Client: The target is a DUF1307 domain-containing protein from Breznakia: MKKTIIGLLLCLILVGCSGSSNKTVCTFSKGSDSYEITITEDREKIGHVNYTITSVDEQYKDLKEDDVKSFETLMQQQVDGKKGIEIEVDAKDDALSITFKLDIQKLDTIPDVLLNSGKSLDELKVMTVKDFKKTLENEGATCK

The starting binder is a nanobody, numbered sequentially: EVQLVESGGGLVQAGGSLRLSCVASGIDVEDSYLAWYRQPPGNERDWVATIFGDKQRYADSVKGRFTVSRDNAKNTLYLQMNSLEPEDTATYYCWDFFYDIWGQGTLVTVSS

In silico complex, binder last:
């Protein structure tokens, strides 16, 4: 994938509370899209990142379970052959949520959702959660 | 480079039919999530129809009159518009979900 499927850009919205140890939640919004990034620590490094993008559009209204599964399959096909990336799709009302479940230490390519971070794959694998949080805050996210 | 190019717009009388095309390059329409939107003069862009996998979805205003389809060999998305009404007058755009790109649009004018 040569371009970010859904761009990372800034709009101020709700701060998620950090609810469990070693878990950082960062949020931001752009237009009708909202972003939630959950970061877990693995021995002072980044373990997992769940990057959720939620979009609201009439086309997502009343999606059936098999429609959601078909869309999830199509999304997963976009990352076939890449390690450390799992995609989950969920729908409710007129909102579609796409979660990129990233196992940072297993990545063999930079996921599209992280391309604007300015970090190489090698940098991501050695960064602390604190430094990654700061990177996201510099791009407009609110983190807890 | 990913591109979408719409064509097939024009002037048509109410009750008539028109078929729009969207030729894709840089992506395979078979493996894409593609949609038609339209922008009536002086109004916001409205969703019309979506195709992905073996699924098609339609806005209520066009159900039963419009059909979205694709030809994988020609890498082309289609919108067949039947029973056209003046309210269908708009610039029609195709859109790709994964790349978030739009075509240039093709104008459809439905005269009464």
């Amino acid at each position: 994938m040569k371009k970010t499927i859904i761009g990372l850009l800034l709009c101020l919205i709700l701060v998620g509370c950090s609810g469990s140890s070693n878990k950082t939640v960062c949020t931001f919004s752009k237009g009708s899209d909202s972003y939630e990034i959950t970061i877990t620590e693995d021995r002072e490094k980044i373990g997992h990142v769940n990057y959720t993008i939620t979009s609201v559009d009439e086309q997502y209204k009343d999606l059936k379970e098999d429609d959601v599964k078909s869309f999830e399959t199509l999304m997963q096909q976009q990352v076939d052959g890449k390690k450390g990336i799992e995609i989950e799709v969920d729908a409710k009302d007129d909102a579609l949520s796409i979660t990129f479940k990233l196992d940072i230490q297993k990545l063999d390519t930079i996921p599209d959702v992280l391309l604007n971070s300015g970090k190489s794959l090698d940098e991501l694998k050695v960064m602390t959660v604190k430094d990654f949080k700061k990177t996201l805050e510099n791009e407009g996210a609110t983190c807890k | 480079e990913v591109q979408l190019v719409e064509s097939g717009g024009g002037l048509v009388q109410a009750g008539g039919s028109l078929r729009l095309s969207c030729v894709a390059s840089g992506i395979d329409v078979e493996d894409s999530y593609l949609a038609w939107y339209r922008q009536p003069p002086g109004n916001e862009r409205d969703w019309v129809a979506t195709i992905f996998g073996d699924k098609q979805r339609y806005a209520d205003s066009v159900k039963g009159r419009f059909t979205v389809s694709r030809d994988n060999a020609k890498n082309t998305l289609y919108l067949q518009m039947n029973s056209l009404e003046p309210e269908d007058t708009a610039t029609y755009y195709c859109w790709d979900f994964f790349y978030d790109i739009w075509g240039q649009g093709t104008l459809v004018t439905v005269s009464s």

Consultant: All structures and outcomes here are computed predictions, untested by experiment.

Client: The first variant has threonine in place of Asp28 and arginine in place of Lys55. Asp28 makes no lasting contact, while Lys55 forms salt bridges with target Asp66 and Asp67 and touches Ser70. Say whether this raises predicted binding.

Consultant: It doesn't; predicted binding is flat, so the start remains the incumbent. Thr28 is also idle, and Arg55 keeps the same partners, suggesting that either positive side chain suits this acidic patch.

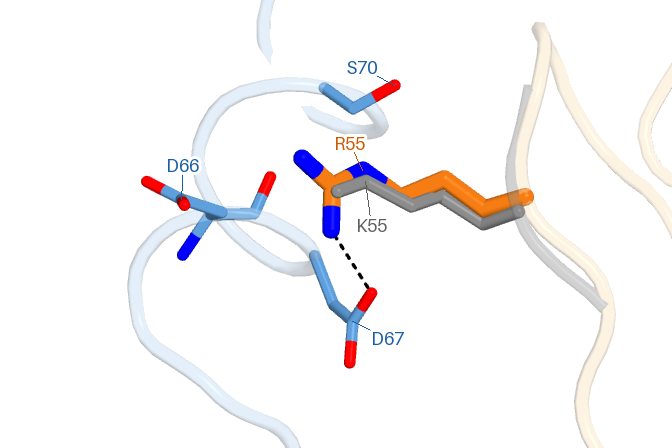
Arginine in place of Lys55 beside target Asp66, Asp67 and Ser70, with the old side chain gray, the new orange and the target blue. These views use one predicted model apiece and draw its polar contacts as dashes; the discussion ignores those that don't recur across predictions.

Client: Phe52 rests against target Asp67, Ser70, Phe71 and Leu74, and binder Asp54 grazes that serine. Would asparagine in place of Phe52, with glutamate in place of Asp54, make the binder better?

Consultant: Probably not; it looks far worse. Asn52 only brushes the target, Glu54 has no stable partner, and binder Tyr33 and Phe98 lose some packing. Removing the hydrophobic ring is the likelier cause, though the changes come together.

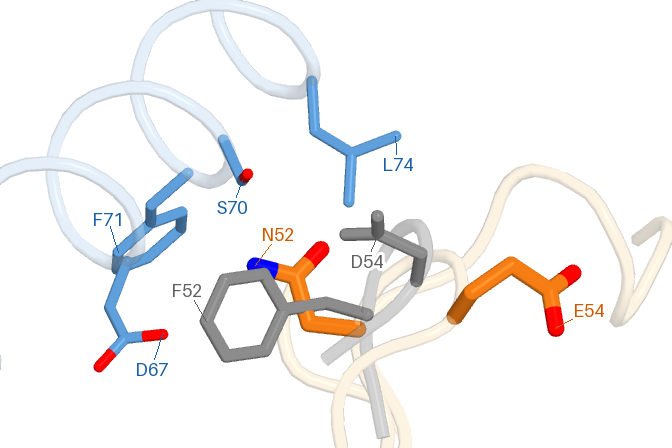
Asparagine in place of Phe52 and glutamate in place of Asp54, near target Asp67, Ser70, Phe71 and Leu74.

Client: Next come glutamate in place of Ser32, which skims target Leu74, and glutamate in place of Arg57. The arginine hydrogen-bonds to the target backbone at Gln59 and Lys61, touches Leu63 and pairs with Asp67. Should this variant bind worse than the incumbent?

Consultant: Yes, far worse by prediction. No reliable bound arrangement emerges, so its contacts are unknown. Glu57 may be repelled by target Asp67, but Glu32 could contribute too.

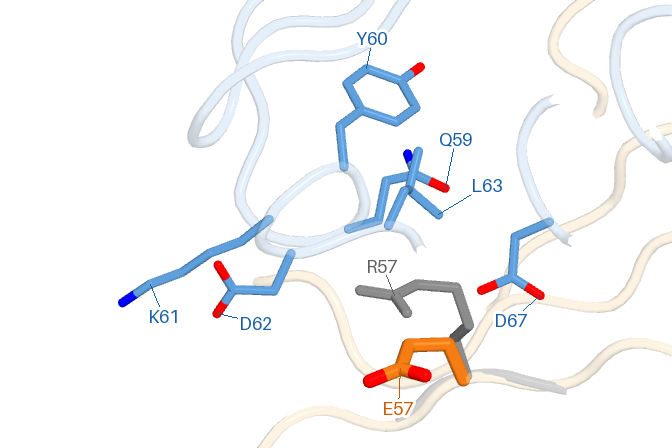
Glutamate in place of Arg57, overlaid on the earlier pose beside target Gln59, Lys61, Leu63 and Asp67.

Client: Phe98, in CDR3, lies against target Phe71, Leu74, Met75 and Gln78. If the incumbent acquires threonine in place of Phe98, which way does binding move?

Consultant: Downward, the predictions say. Thr98 scarcely reaches target Met75 and Gln78, and binder Phe52 and Lys55 lose some packing. Threonine is probably too small and polar to cover this largely greasy helical surface.

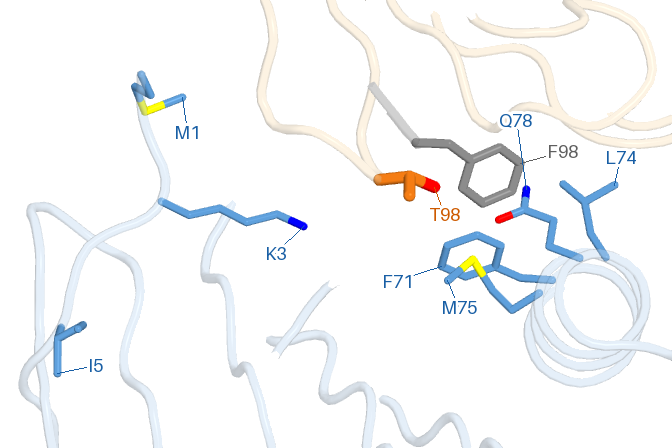
Threonine in place of Phe98, with target Phe71, Leu74, Met75 and Gln78.

Client: Tyr33 touches target Phe71 and Gln59, hydrogen-bonding to the latter. Binder Phe97 sits among target Phe71, Met75, Leu96 and Ile98. How would you describe the impact of leucine in place of Tyr33 plus methionine in place of Phe97?

Consultant: Positive, most likely, and this becomes the incumbent. Leu33 keeps only target Phe71, while Met97 retains the ring's partners and adds target Tyr60. Elsewhere, binder Tyr37 and Phe98 gain packing against target Asp57 and Val79 respectively, and binder Lys55 trades its packing for a hydrogen bond to target Asp66's backbone. Slimmer side chains may settle better around Phe71, but neither change can take sole credit.

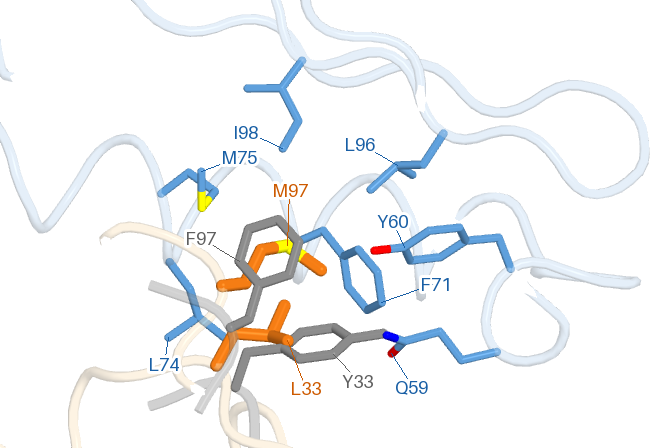
Methionine in place of Phe97 and leucine in place of Tyr33, among target Tyr60, Phe71, Met75, Leu96 and Ile98.

Client: Leu33 now touches target Phe71, while binder Arg57 meets target Leu63 and the backbone of Gln59 and Lys61. Say whether tyrosine in place of Leu33, with methionine in place of Arg57, raises predicted binding.

Consultant: It doesn't; it lowers predicted binding sharply, leaving no trustworthy pose. Methionine's side chain cannot donate arginine's hydrogen bonds, a plausible cause, although restoring tyrosine may also cost something.

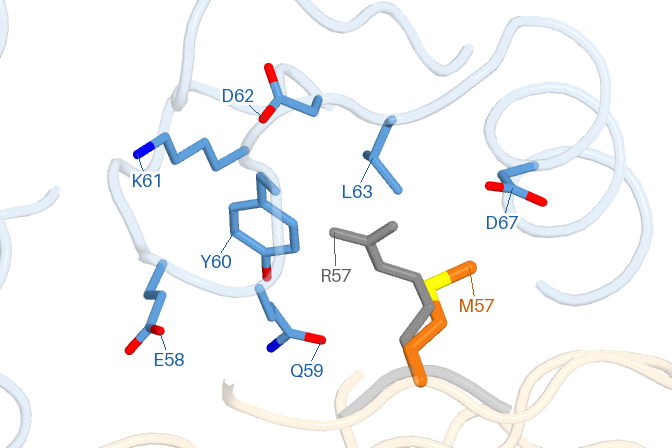
Methionine in place of Arg57, overlaid on the earlier pose near target Gln59, Lys61 and Leu63.

Client: Gly53, in CDR2, lightly brushes target Leu74. Would serine in place of Gly53, with tyrosine in place of the backbone-bonding Arg57, make the binder better?

Consultant: Probably not; it looks much worse, and the binder cannot be placed with confidence. A rigid, neutral ring may be unable to reproduce arginine's bonds, though serine's share is unknown.

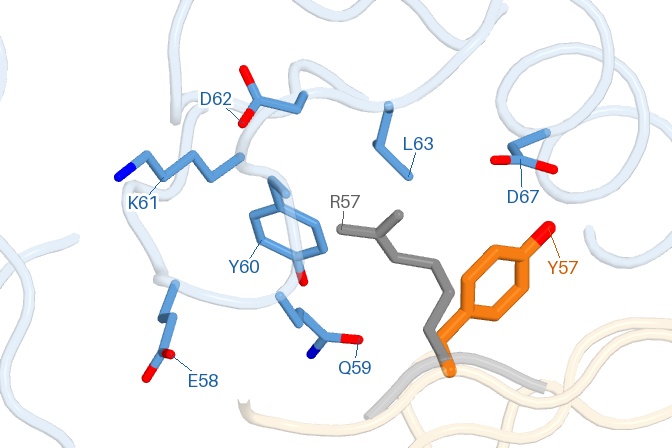
Tyrosine in place of Arg57, overlaid on the earlier pose near target Gln59, Lys61, Leu63 and Asp67.

Client: Consider isoleucine in place of Leu33, whose only partner is target Phe71. In deciding what to keep, should we expect worse binding than the incumbent's?

Consultant: No, it is predicted to bind better, and becomes the incumbent. Ile33 keeps target Phe71 and adds Leu74 and Met75. The two side chains are the same size, so branching nearer the backbone probably fits this helix face more closely.

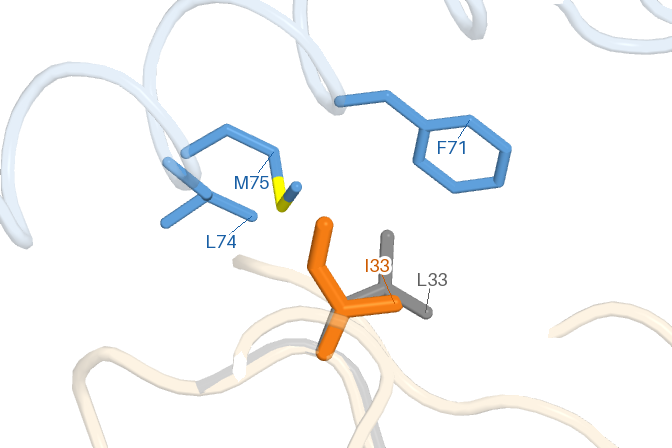
Isoleucine in place of Leu33, beside target Phe71, Leu74 and Met75.

Client: Gly53 still grazes target Leu74, and binder Phe98 now covers target Met75, Gln78 and Val79. With proline in place of Gly53 and leucine in place of Phe98, which direction would binding move?

Consultant: Steeply downward, by prediction. Pro53 meets target Leu74, and Leu98 contacts target Phe71, Leu74, Met75 and Gln78. Binder Lys55 gains packing, but Ile33 and Phe52 lose some, and Asp31 loses its backbone hydrogen bond to target Gln78. Proline may distort the loop, or leucine may seat the binder differently.

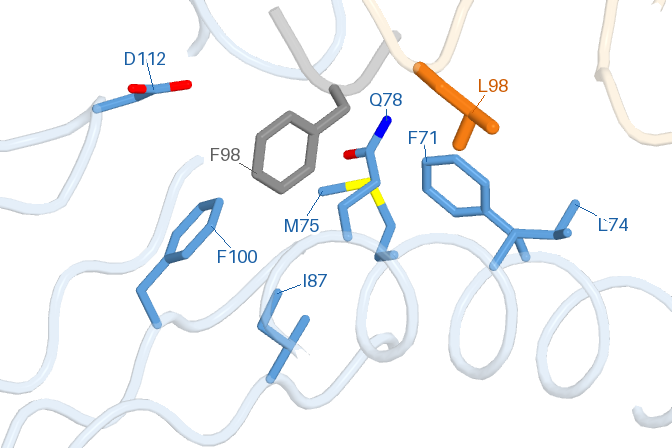
Leucine in place of Phe98, near target Phe71, Leu74, Met75 and Gln78.

Client: Ile33 spans target Phe71, Leu74 and Met75, sharing that methionine with binder Phe98. What is the impact of valine in place of Ile33 plus lysine in place of Phe98?

Consultant: Strongly negative, most likely. Lys98 touches and hydrogen-bonds to target Gln78, and Val33 keeps target Phe71 and Leu74. Both positions lose target Met75, however, as does binder Met97. A charged side chain probably suits this hydrophobic patch poorly, and the shorter valine may add to the loss.

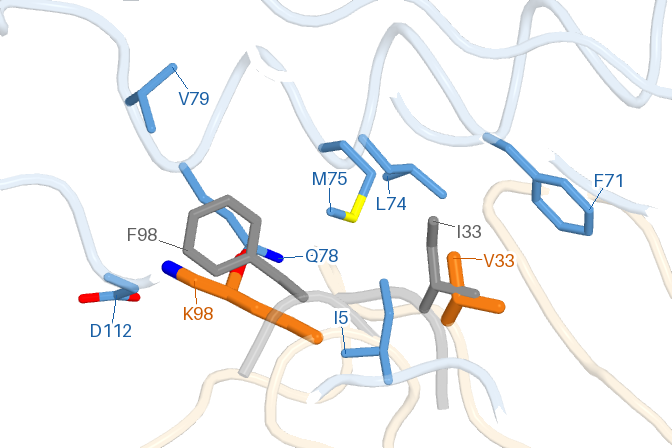
Lysine in place of Phe98 and valine in place of Ile33, with target Phe71, Leu74, Met75, Gln78 and Val79.

Client: Thr50 hydrogen-bonds to target Gln59. Say whether leucine in place of Thr50, with valine in place of Ile33 on the target's hydrophobic helix face, raises predicted binding.

Consultant: It doesn't; predicted binding falls. Val33 keeps isoleucine's partners this time, and Leu50 leans on target Gln59 and Phe71 without the hydrogen bond. Binder Trp47 gains a bond to that glutamine and Phe98 reaches target Phe100, while binder Lys55 loses its bond to target Ser70. These mixed contacts don't clearly explain the decline.

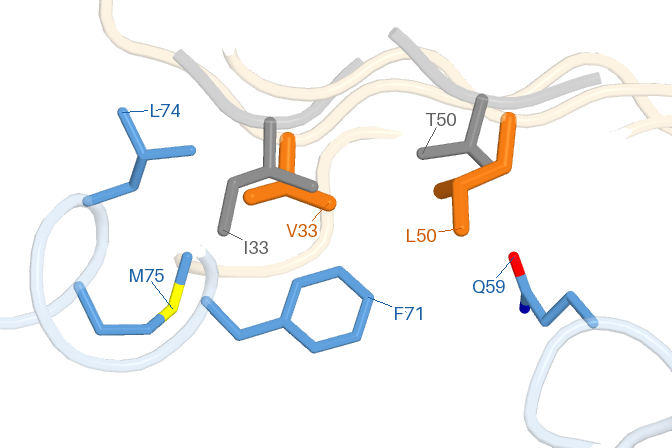
Valine in place of Ile33 and leucine in place of Thr50, beside target Gln59, Phe71, Leu74 and Met75.

Client: Phe52 currently lies against target Asp67, Ser70 and Phe71. Would leucine in place of Phe52 make the binder better?

Consultant: Probably not; it looks unchanged, so the incumbent stays. Leu52 contacts target Ser70, Phe71 and Leu74, while binder Met97 slips off target Leu96. A sizeable hydrophobic side chain seems sufficient here, even without a ring.

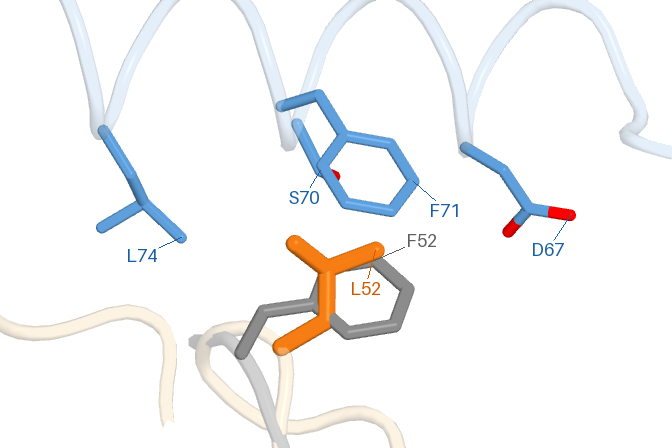
Leucine in place of Phe52, near target Asp67, Ser70, Phe71 and Leu74.

Client: In this incumbent, Arg57 bonds to the target backbone at Gln59 and Lys61, touches Leu63 and forms a salt bridge with Asp67. Should a variant with leucine in place of Arg57 bind worse?

Consultant: Yes, it is predicted to be far worse, with no dependable pose. This change stands alone, so replacing arginine is enough to cause the drop. Its reach, positive charge and hydrogen bonding probably matter together, a combination that glutamate, methionine and tyrosine also lack.

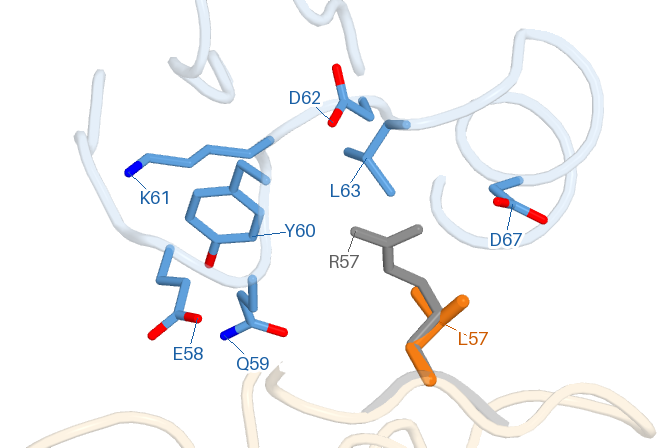
Leucine in place of Arg57, overlaid on the earlier pose beside target Gln59, Lys61, Leu63 and Asp67.

Client: Tyr99, in CDR3, rests on target Asp112. If the incumbent acquires asparagine in place of Tyr99, where does binding go?

Consultant: Probably nowhere; predicted binding stays flat, and tyrosine is retained. Asn99 hardly reaches the aspartate, and binder Met97 loses target Ile98, suggesting that neither contact contributes much.

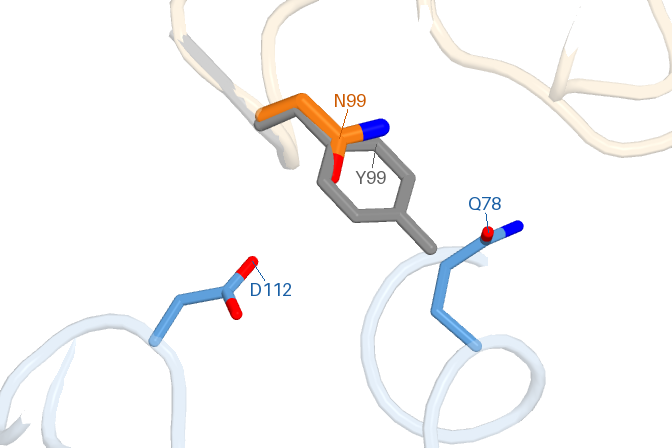
Asparagine in place of Tyr99, with target Gln78 and Asp112.

Client: How would you describe the impact of glutamine in place of Phe52, the ring against target Asp67, Ser70 and Phe71?

Consultant: Negative, most likely. Gln52 touches target Phe71 and hydrogen-bonds to Ser70 and Asp67's backbone. But binder Lys55 loses its bond to that serine, and Arg57, despite a new bond to target Gln59, loses its links to Lys61 and Asp67. Glutamine may disrupt its neighbours' polar network while offering less hydrophobic surface.

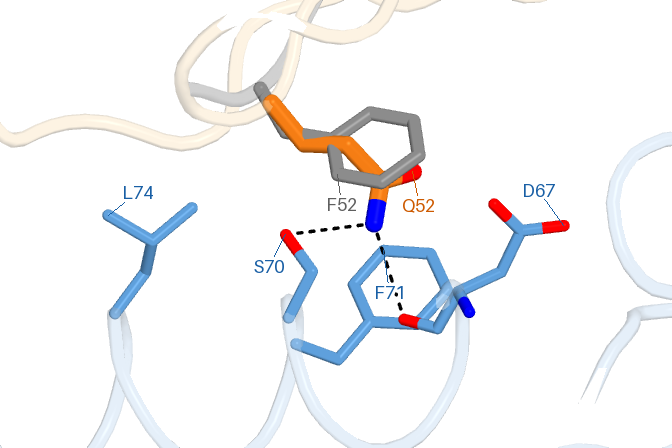
Glutamine in place of Phe52, beside target Asp67, Ser70, Phe71 and Leu74.

Client: Which design is best overall?

Consultant: The one with isoleucine in place of Tyr33 and methionine in place of Phe97, predicted to bind far better than the start, with a confidently modelled interface: EVQLVESGGGLVQAGGSLRLSCVASGIDVEDSILAWYRQPPGNERDWVATIFGDKQRYADSVKGRFTVSRDNAKNTLYLQMNSLEPEDTATYYCWDMFYDIWGQGTLVTVSS

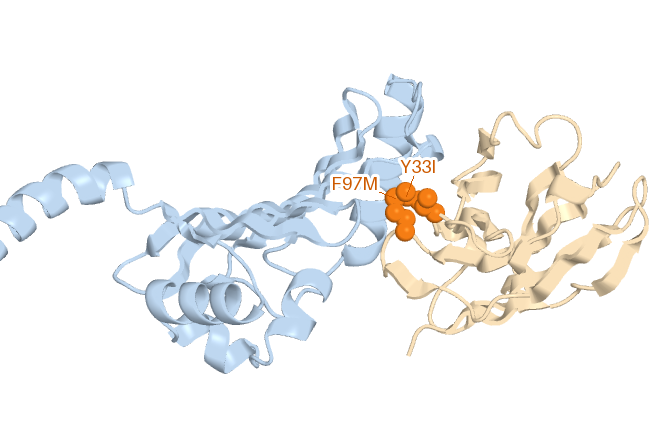
The final complex, with the target pale blue, the binder pale orange and the changed side chains, Ile33 and Met97, as orange spheres.

Client: What does this target want from a binder?

Consultant: The predictions favor well-fitted hydrophobic side chains around target Phe71, Leu74 and Met75. On the binder, that means isoleucine at 33, phenylalanine at 98, and phenylalanine or leucine at 52. Methionine fits at 97, though its benefit is never isolated.

Alongside, they favor binder Arg57 for the target's backbone and Asp67, and accept lysine or arginine at 55. Thr50 seems worth keeping for its bond to target Gln59, while binder positions 28 and 99 tolerate the changes tried. They argue against replacing Arg57, against polar or charged side chains at 52 and 98 even when these add hydrogen bonds, and, from paired changes only, against altering Gly53.